# Design review: a nanobody against ferredoxin

Ferredoxin target sequence: MRLSMEEKQALYDYACPNHCNTVTRLKWVTALTVDPERKHRMLALARKIDTEEMEQCYPCFYRCLRSEMERYQQAKQYLHLVEAGTDYEEDMYDEAV

Starting nanobody (VHH) sequence: QWQLVESGGGLVQAGGSLRLSCTASGFTISTIYIGWYRQTAGNEREWVAFISNRGSADYADSVKGRFTISRDNAKNTVYLQMNSLKPEDTAVYYCAAIDVSEDDYGAFEDIYWGQGTPVTVSS

This is the structural model for those sequences.
């Protein structure tokens, strides 16, 4: 299954270890979403997750998704700090020049 | 017309218990996802619990271990048993439903809400 970053982020925000409960959460989030385009994308995500194939592999899928999104969040935070000019190597290099 | 009617709210001392009921008319609950939300003044509705059409229950972390959602299909009713109540549980409690029958695009467009039942937990 291929998931966009938006879809991965939504699962990171709403999914839980139980497949049936994750499907239920996504359906409720879809119902509560006001923006029609986002609502459509959330419904499509719920349909991708609500399959027998996903149910069978769900514990592994959930663990892998959590791990991937944790690494993504850590990488994003590091990049933000570098752009803000807090890189110790940058400061040290400037002093030597 | 789909209708949900909540009952069982009231005033209770901290540490006490209440059982809320949500009775459906115009549809049968066996094909429906039903949940409980609560709302305090000036805030958005907060999710409390869901029960799936197959009976799988899910809870917000703030109520897990204290609240139990259940269904009685013969009475067309969903219950929320609230134990070990705290003052922060004070809210208007709403029953809500969404249709989970064969999905077409519009199946999740609306949530159907009950009128709400107030719960007050005094210190």
């Amino acid at each position: 299954m291929r998931l966009s970053m938006e879809e991965k982020q939504a699962l990171y925000d709403y999914a839980c270890p139980n497949h049936c409960n994750t499907v239920t959460r996504l359906k409720w989030v879809t119902a509560l979403t006001v923006d029609p385009e986002r609502k459509h994308r959330m419904l499509a995500l719920a349909r991708k997750i609500d399959t027998e194939e996903m149910e069978q592999c769900y514990p592994c899928f959930y663990r892998c998704l959590r791990s991937e999104m944790e690494r993504y969040q850590q990488a994003k935070q590091y990049l933000h700090l570098v752009e803000a000019g807090t890189d110790y190597e940058e400061d040290m290099y400037d002093e030597a020049v | 017309q789909w209708q949900l009617v909540e009952s069982g709210g009231g005033l209770v001392q901290a540490g006490g218990s209440l059982r809320l009921s949500c009775t459906a008319s115009g549809f049968t609950i066996s094909t429906i996802y039903i949940g409980w939300y609560r709302q305090t003044a000036g805030n958005e509705r907060e999710w409390v619990a869901f029960i799936s059409n197959r009976g799988s229950a899910d809870y917000a972390d703030s109520v897990k271990g204290r609240f139990t959602i259940s269904r009685d299909n013969a009475k067309n009713t969903v219950y929320l048993q609230m134990n070990s109540l705290k003052p922060e549980d004070t809210a208007v409690y709403y029953c809500a439903a969404i249709d989970v029958s064969e999905d077409d695009y519009g199946a999740f467009e609306d949530i159907y809400w009950g009128q709400g039942t107030p719960v007050t937990v005094s210190s």

The site was a largely helical face of the target. It offered nonpolar surface at W28, A31, L32 and L43, alongside the polar N21 and T24 and the basic R25 and K27. Numbering runs sequentially along each chain and follows no antibody scheme.

All structures were predicted, and each outcome came from comparing computed interfaces, with nothing measured. Each variant was judged against the parent sequence, meaning the best design up to that point.

## 1. A57I and I111V

Binder A57, in CDR2, made a backbone hydrogen bond to target N21, while I111, in CDR3, lay against target W28 and L32. For this variant, predicted affinity held about steady, and the parent sequence was retained.

I57 kept the hydrogen bond, as a backbone interaction often can. V111 touched target A31 and L32, and binder W47 and W113 gained contacts with target R25 and L32, respectively. These may have offset the contacts lost, including that of binder I98 with target K27.

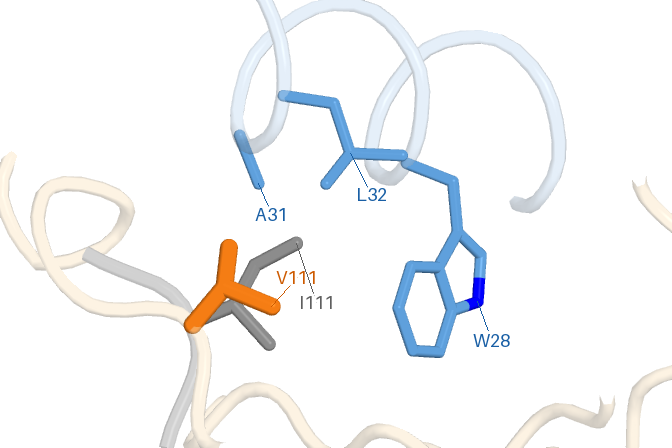
I111V beside target W28, A31 and L32, with the old side chain in gray, the new one in orange and target residues in blue. These views use one predicted model apiece and draw its polar contacts as dashes; the text goes by what most predictions agree on, which may be fewer bonds.

## 2. I34M

Binder I34, in CDR1, only grazed target W28. The variant was predicted to be a worse binder than the parent sequence and was dropped. It had no reliable pose, and so marginal an original contact did not explain the loss.

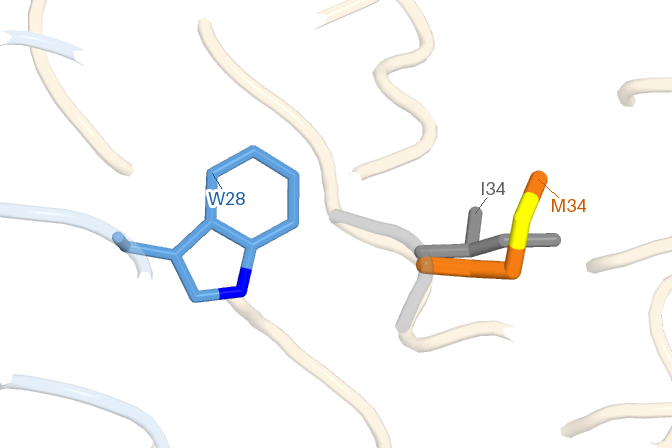
I34M near target W28, with the variant overlaid on the parent's pose.

## 3. A57I and F108I

Binder A57 hydrogen-bonded to target N21. F108, in CDR3, rested on target K27, T30 and L43 and made a backbone hydrogen bond to K39. Together, the mutations left predicted affinity about as it was, and neither was kept.

I57 again preserved its bond, while I108 retained only target T30. A new contact between binder W47 and target R25 may have compensated for the missing ring.

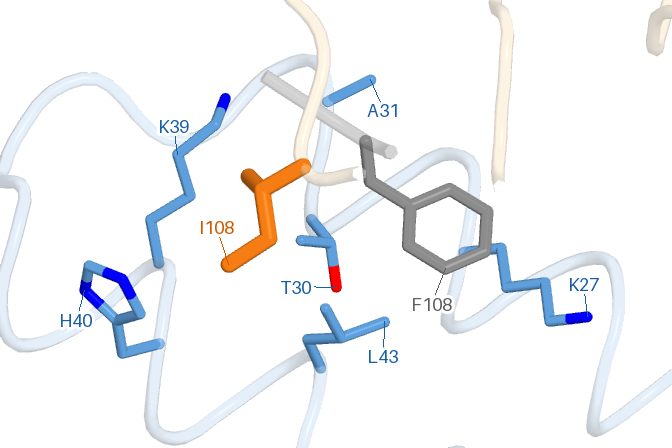
F108I among target K27, T30, K39 and L43.

## 4. I98D, Y105F and F108G

In the binder's CDR3, I98 touched target K27 and W28, Y105 touched target H40 and L43, and F108 covered target K27, T30 and L43. The result was a loss of predicted affinity, so the parent sequence stood.

No dependable complex emerged. Placing a charge beside target W28 and deleting an aromatic ring could both have hurt, but the three effects were inseparable.

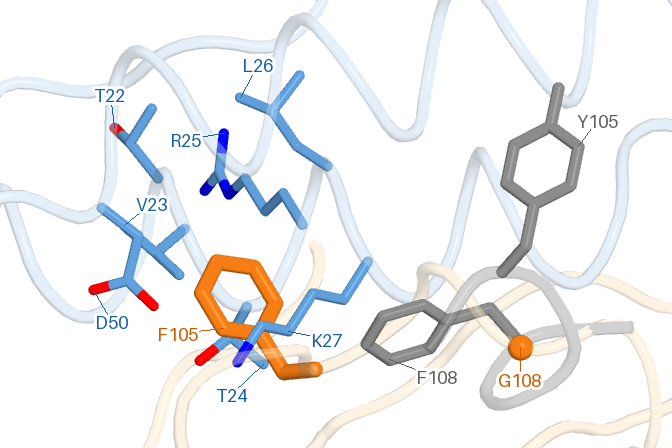
Y105F and F108G superimposed on the parent's pose, with target T22 through K27 and D50.

## 5. F50L

Binder F50, in CDR2, lay across target T24, R25 and W28. Modelled engagement of the target waned, and the mutation was discarded. The pose was uncertain, but branched leucine may have fitted this surface less well than a flat ring, despite being similarly hydrophobic.

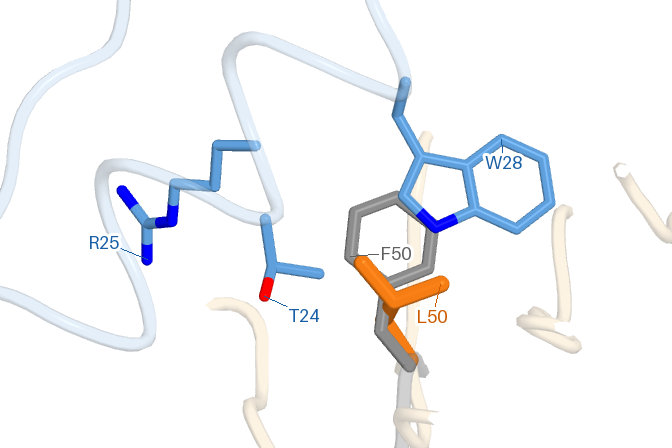
F50L facing target T24, R25 and W28.

## 6. I34M and E109D

Binder I34 brushed target W28, and E109, in CDR3, leaned on target K39. The mutant was expected to bind less avidly than the parent sequence and was not kept.

It could not be placed with confidence. Since I34M had already been unfavorable alone, the shorter acid at position 109 was not necessarily responsible.

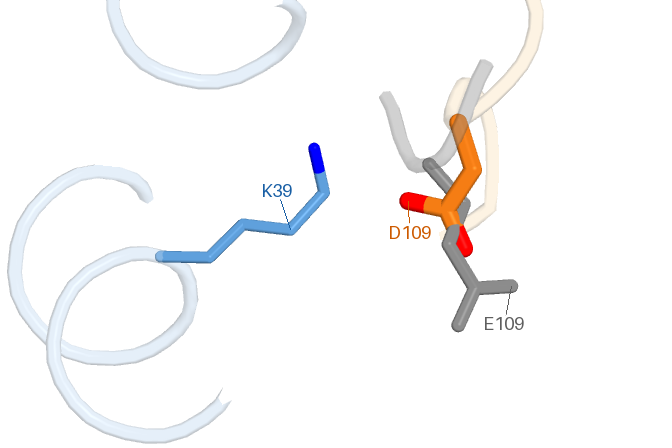
E109D next to target K39.

## 7. D58E

Binder D58, in CDR2, touched target N21 and formed a salt bridge with target R25. For this variant, computed affinity declined, and aspartate stayed.

No trustworthy pose was obtained. Glutamate keeps the charge but adds a methylene, which suggested that reach mattered here.

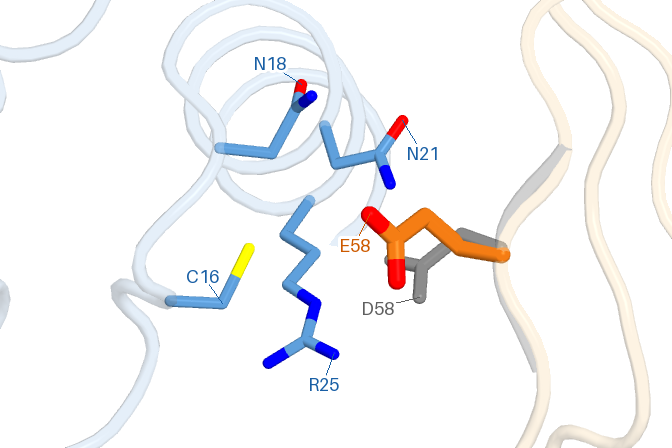
D58E overlaid on the parent's pose, near target C16, N18, N21 and R25.

## 8. Y33R and Y105L

Binder Y33, in CDR1, contacted target T24, K27 and W28, while Y105 met target H40 and L43. The variant was modelled as a poorer binder than the parent sequence and was set aside.

Its placement was unresolved. Arginine may have been repelled by target K27, although losing either ring could also have contributed.

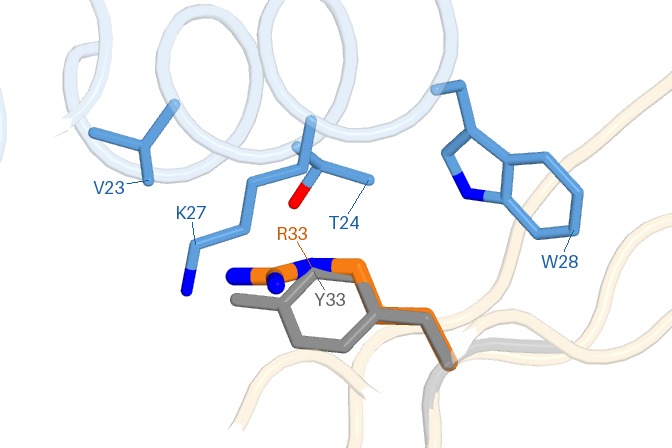
Y33R superimposed on the parent's pose, beside target V23, T24, K27 and W28.

## 9. I98D and E109Y

Binder I98 sat against target K27 and W28, and E109 against target K39. These mutations weakened predicted affinity and were not carried forward.

The new contacts could not be established. Aspartate may have suited the target's tryptophan poorly, and tyrosine removed a negative charge near a lysine, but neither mutation was tested alone.

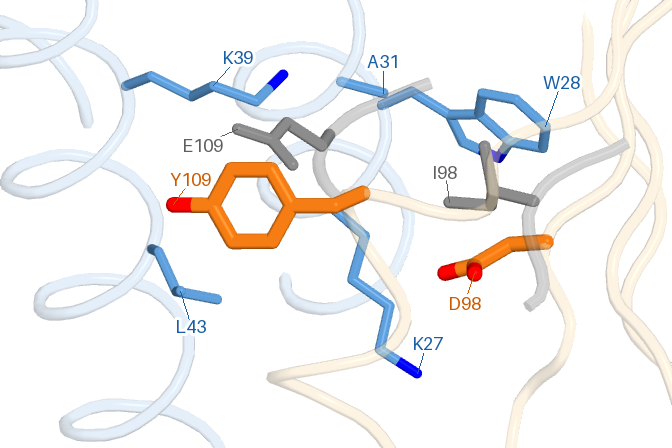
I98D and E109Y with target K27, W28 and K39.

## 10. Y59R, I98T and Y105M

Binder Y59, in CDR2, skimmed target R25. I98 contacted target K27 and W28, and Y105 contacted target H40 and L43. The variant gave a predicted affinity loss, leaving the parent sequence in place.

With no convincing pose, the cause remained open. Added positive charge near target R25 and reduced CDR3 packing were both plausible.

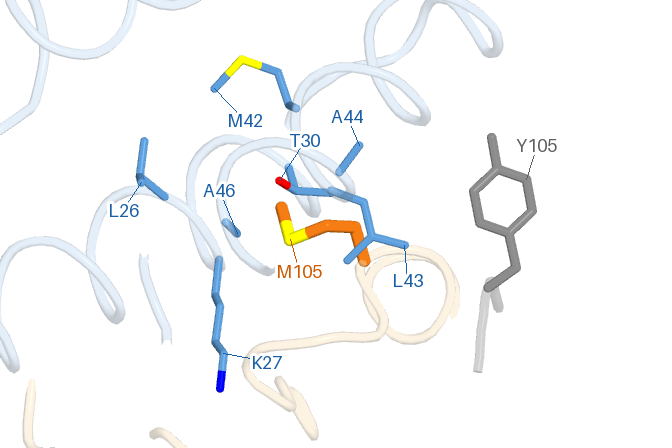
Y105M overlaid on the parent's pose, among target K27, T30, L43 and A46.

## 11. I32Y, I34M and V100L

Binder I32, in CDR1, had no consistent target contact, I34 grazed target W28, and V100, in CDR3, touched target K27. Predicted engagement intensified, and this variant became the parent sequence.

Y32, M34 and L100 had much the same contacts as their predecessors, but the pose shifted. In the binder's framework, E44 formed a salt bridge with target R38, and W47 settled against target R25 and W28. Binder Y33 lost target K27, Y37 lost target W28, and S56 lost its hydrogen bond to target N21. The gain may have come from this repositioning. No single mutation could be credited, and I34M had been unfavorable alone.

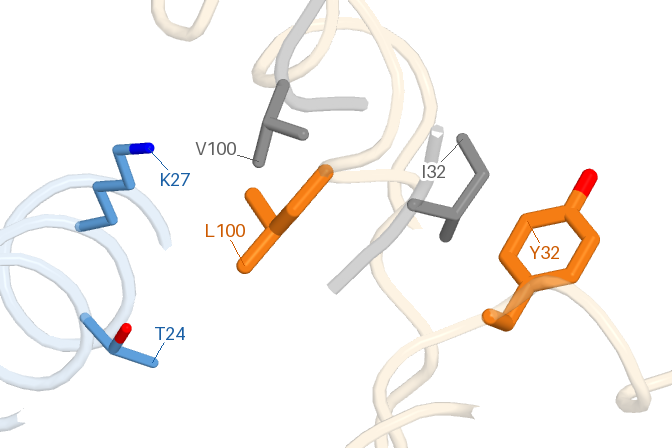
V100L and I32Y with target T24 and K27.

## 12. F50N

In the new parent sequence, binder F50 touched target T24 and W28. The mutant was expected to bind more avidly and was adopted.

N50 kept only target W28, and the pose moved again. Binder Y37 regained target W28 and I111 met target L32. The salt bridge from binder E44 disappeared, as did the contacts of W47 with target W28 and F108 with target T30. Leucine had been unfavorable in the earlier background, so the benefit probably reflected the new pose more than a general preference for smaller side chains.

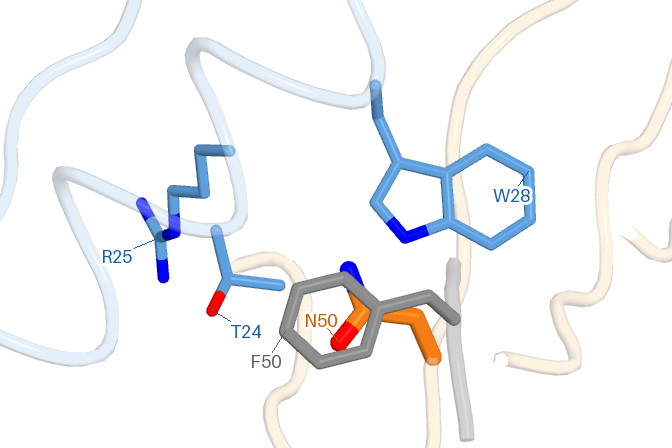
F50N beside target T24, R25 and W28.

## 13. A96W, Y105W and I111V

In CDR3, binder A96 touched target W28, and I111 touched target A31 and L32. Y105 now lay against target K27, L43, A46, R47 and D50, hydrogen-bonding to the last. For this variant, predicted affinity declined sharply, and it was rejected.

No credible pose remained. I111V had been tolerated in variant 1, so suspicion fell on the tryptophans: W96 may have crowded target W28, while W105 added bulk and lacked the tyrosine hydroxyl.

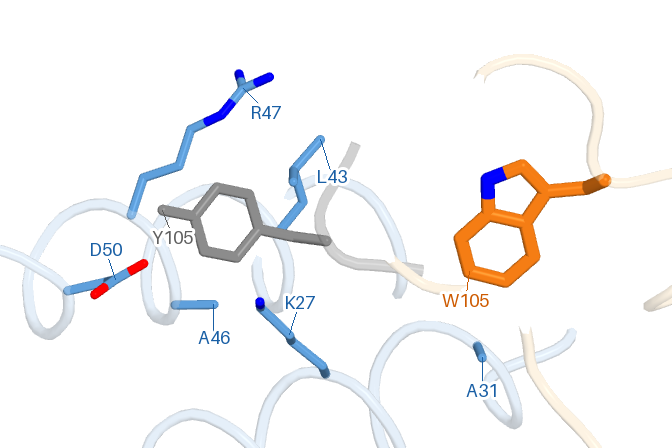
Y105W superimposed on the parent's pose, with target K27, L43, A46, R47 and D50.

## 14. N50F and S52T

Binder N50 touched target W28, while S52, also in CDR2, had no persistent target contact. The variant was predicted to be a better binder than the parent sequence and replaced it.

The restored F50 spanned target N21, T24, R25 and W28 in a shifted pose. Binder E44 again paired with target R38, R45 reached target L32, and W47 returned to target W28. Binder Y33 and Y37 left target W28, and Y105 lost its packing against target D50 but kept the hydrogen bond.

This sequence differed from variant 11 only by S52T yet ranked above it, which pointed to a benefit from threonine. T52 made no lasting target contact, so its effect was presumably indirect.

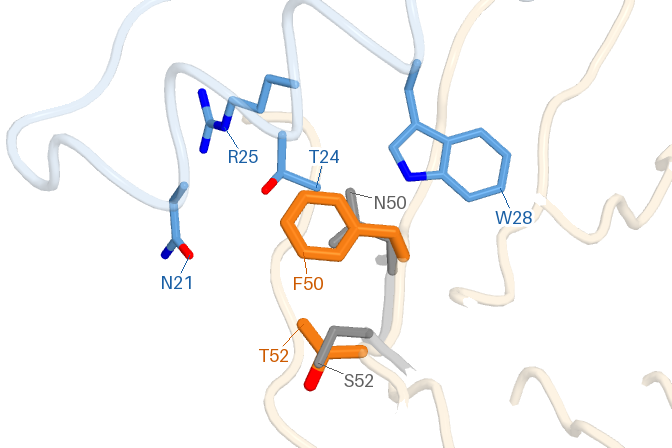
N50F and S52T with target N21, T24, R25 and W28.

## 15. R54K, A57P and I98M

Binder R54 and A57, in CDR2, had no stable target contacts at this stage, while I98 rested on target W28. The mutations greatly weakened predicted affinity and were discarded.

K54 still had no stable contact, P57 brushed target N21, and M98 kept target W28. Binder R45 lost target L32. These small differences did not explain so large a drop, though proline may have strained the loop.

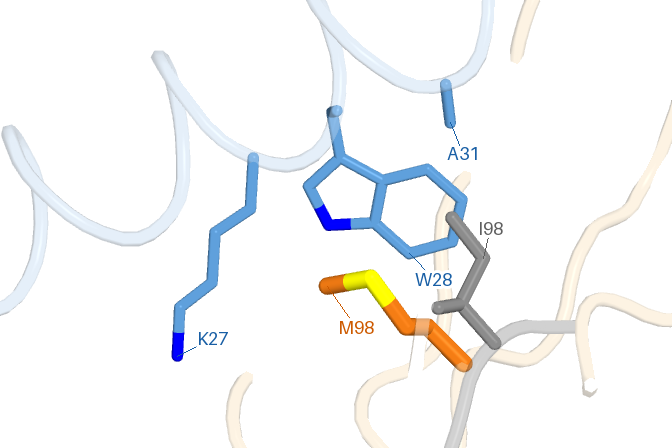
I98M near target K27, W28 and A31.

## 16. Y105E

Binder Y105 covered target K27, L43, A46 and R47 and hydrogen-bonded to target D50. Modelled engagement waned, and tyrosine was retained.

E105 made no consistent target contact. Despite the nearby basic residues, glutamate apparently could not replace the ring's packing, and target D50 may have repelled it.

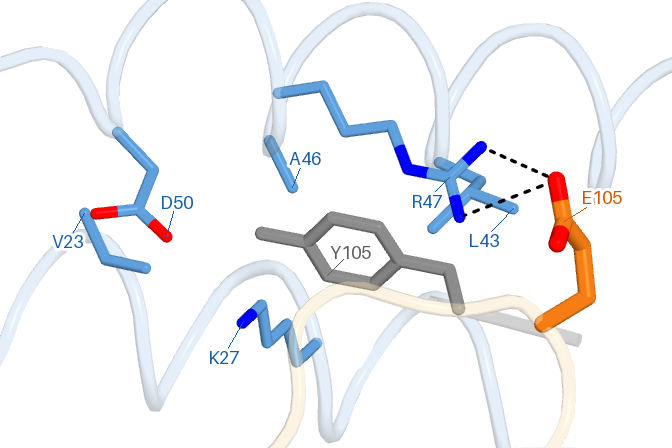
Y105E among target K27, L43, A46, R47 and D50.

## The final design

Variant 14 was the best overall, carrying I32Y, I34M, S52T and V100L relative to the start. It was predicted to bind far better than the starting nanobody, with moderate confidence in the modelled interface.

Final sequence: QWQLVESGGGLVQAGGSLRLSCTASGFTISTYYMGWYRQTAGNEREWVAFITNRGSADYADSVKGRFTISRDNAKNTVYLQMNSLKPEDTAVYYCAAIDLSEDDYGAFEDIYWGQGTPVTVSS

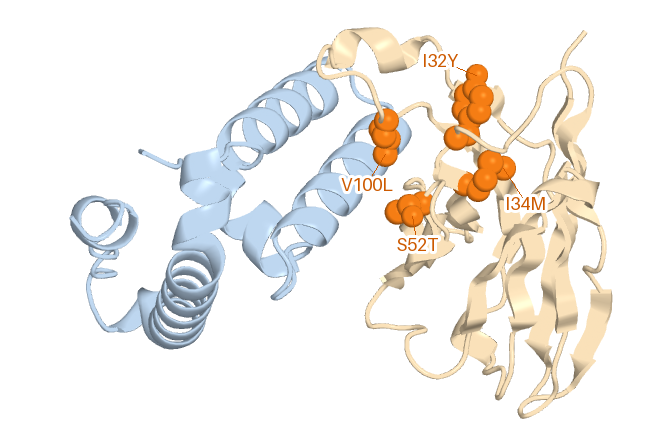
The final complex, with the target in pale blue, the binder in pale orange and side chains that differ from the start as orange spheres.

## What the predictions favored

The predictions favored aromatic and nonpolar cover for target W28, supplied by binder W47, F50, A96 and I98. Binder Y37, R45 and W113 extended that cover to target L32, while Y33 met target T24 and L100 met target K27. Two binder acids complemented target arginines, D58 pairing with R25 and E44 with R38.

Binder position 105 favored tyrosine, whose ring could pack around target L43 while its hydroxyl offered a partner for target D50. Every variant replacing it fared worse, although only Y105E isolated the position. Binder F108 covered target K27, T30, A31 and L43, but isoleucine was tolerated there early on. Binder position 50 depended on context: asparagine helped alongside S52, whereas the best design paired phenylalanine with T52.

The predictions argued directly against F50L, D58E and Y105E, and against I34M alone in the starting sequence. More tentatively, because the evidence came from combined mutations, they discouraged replacing binder I98 or introducing arginine at 33, proline at 57, tryptophan at 96 or glycine at 108. Every predicted gain came with a shift in pose, so these side-chain preferences are best judged against the whole interface.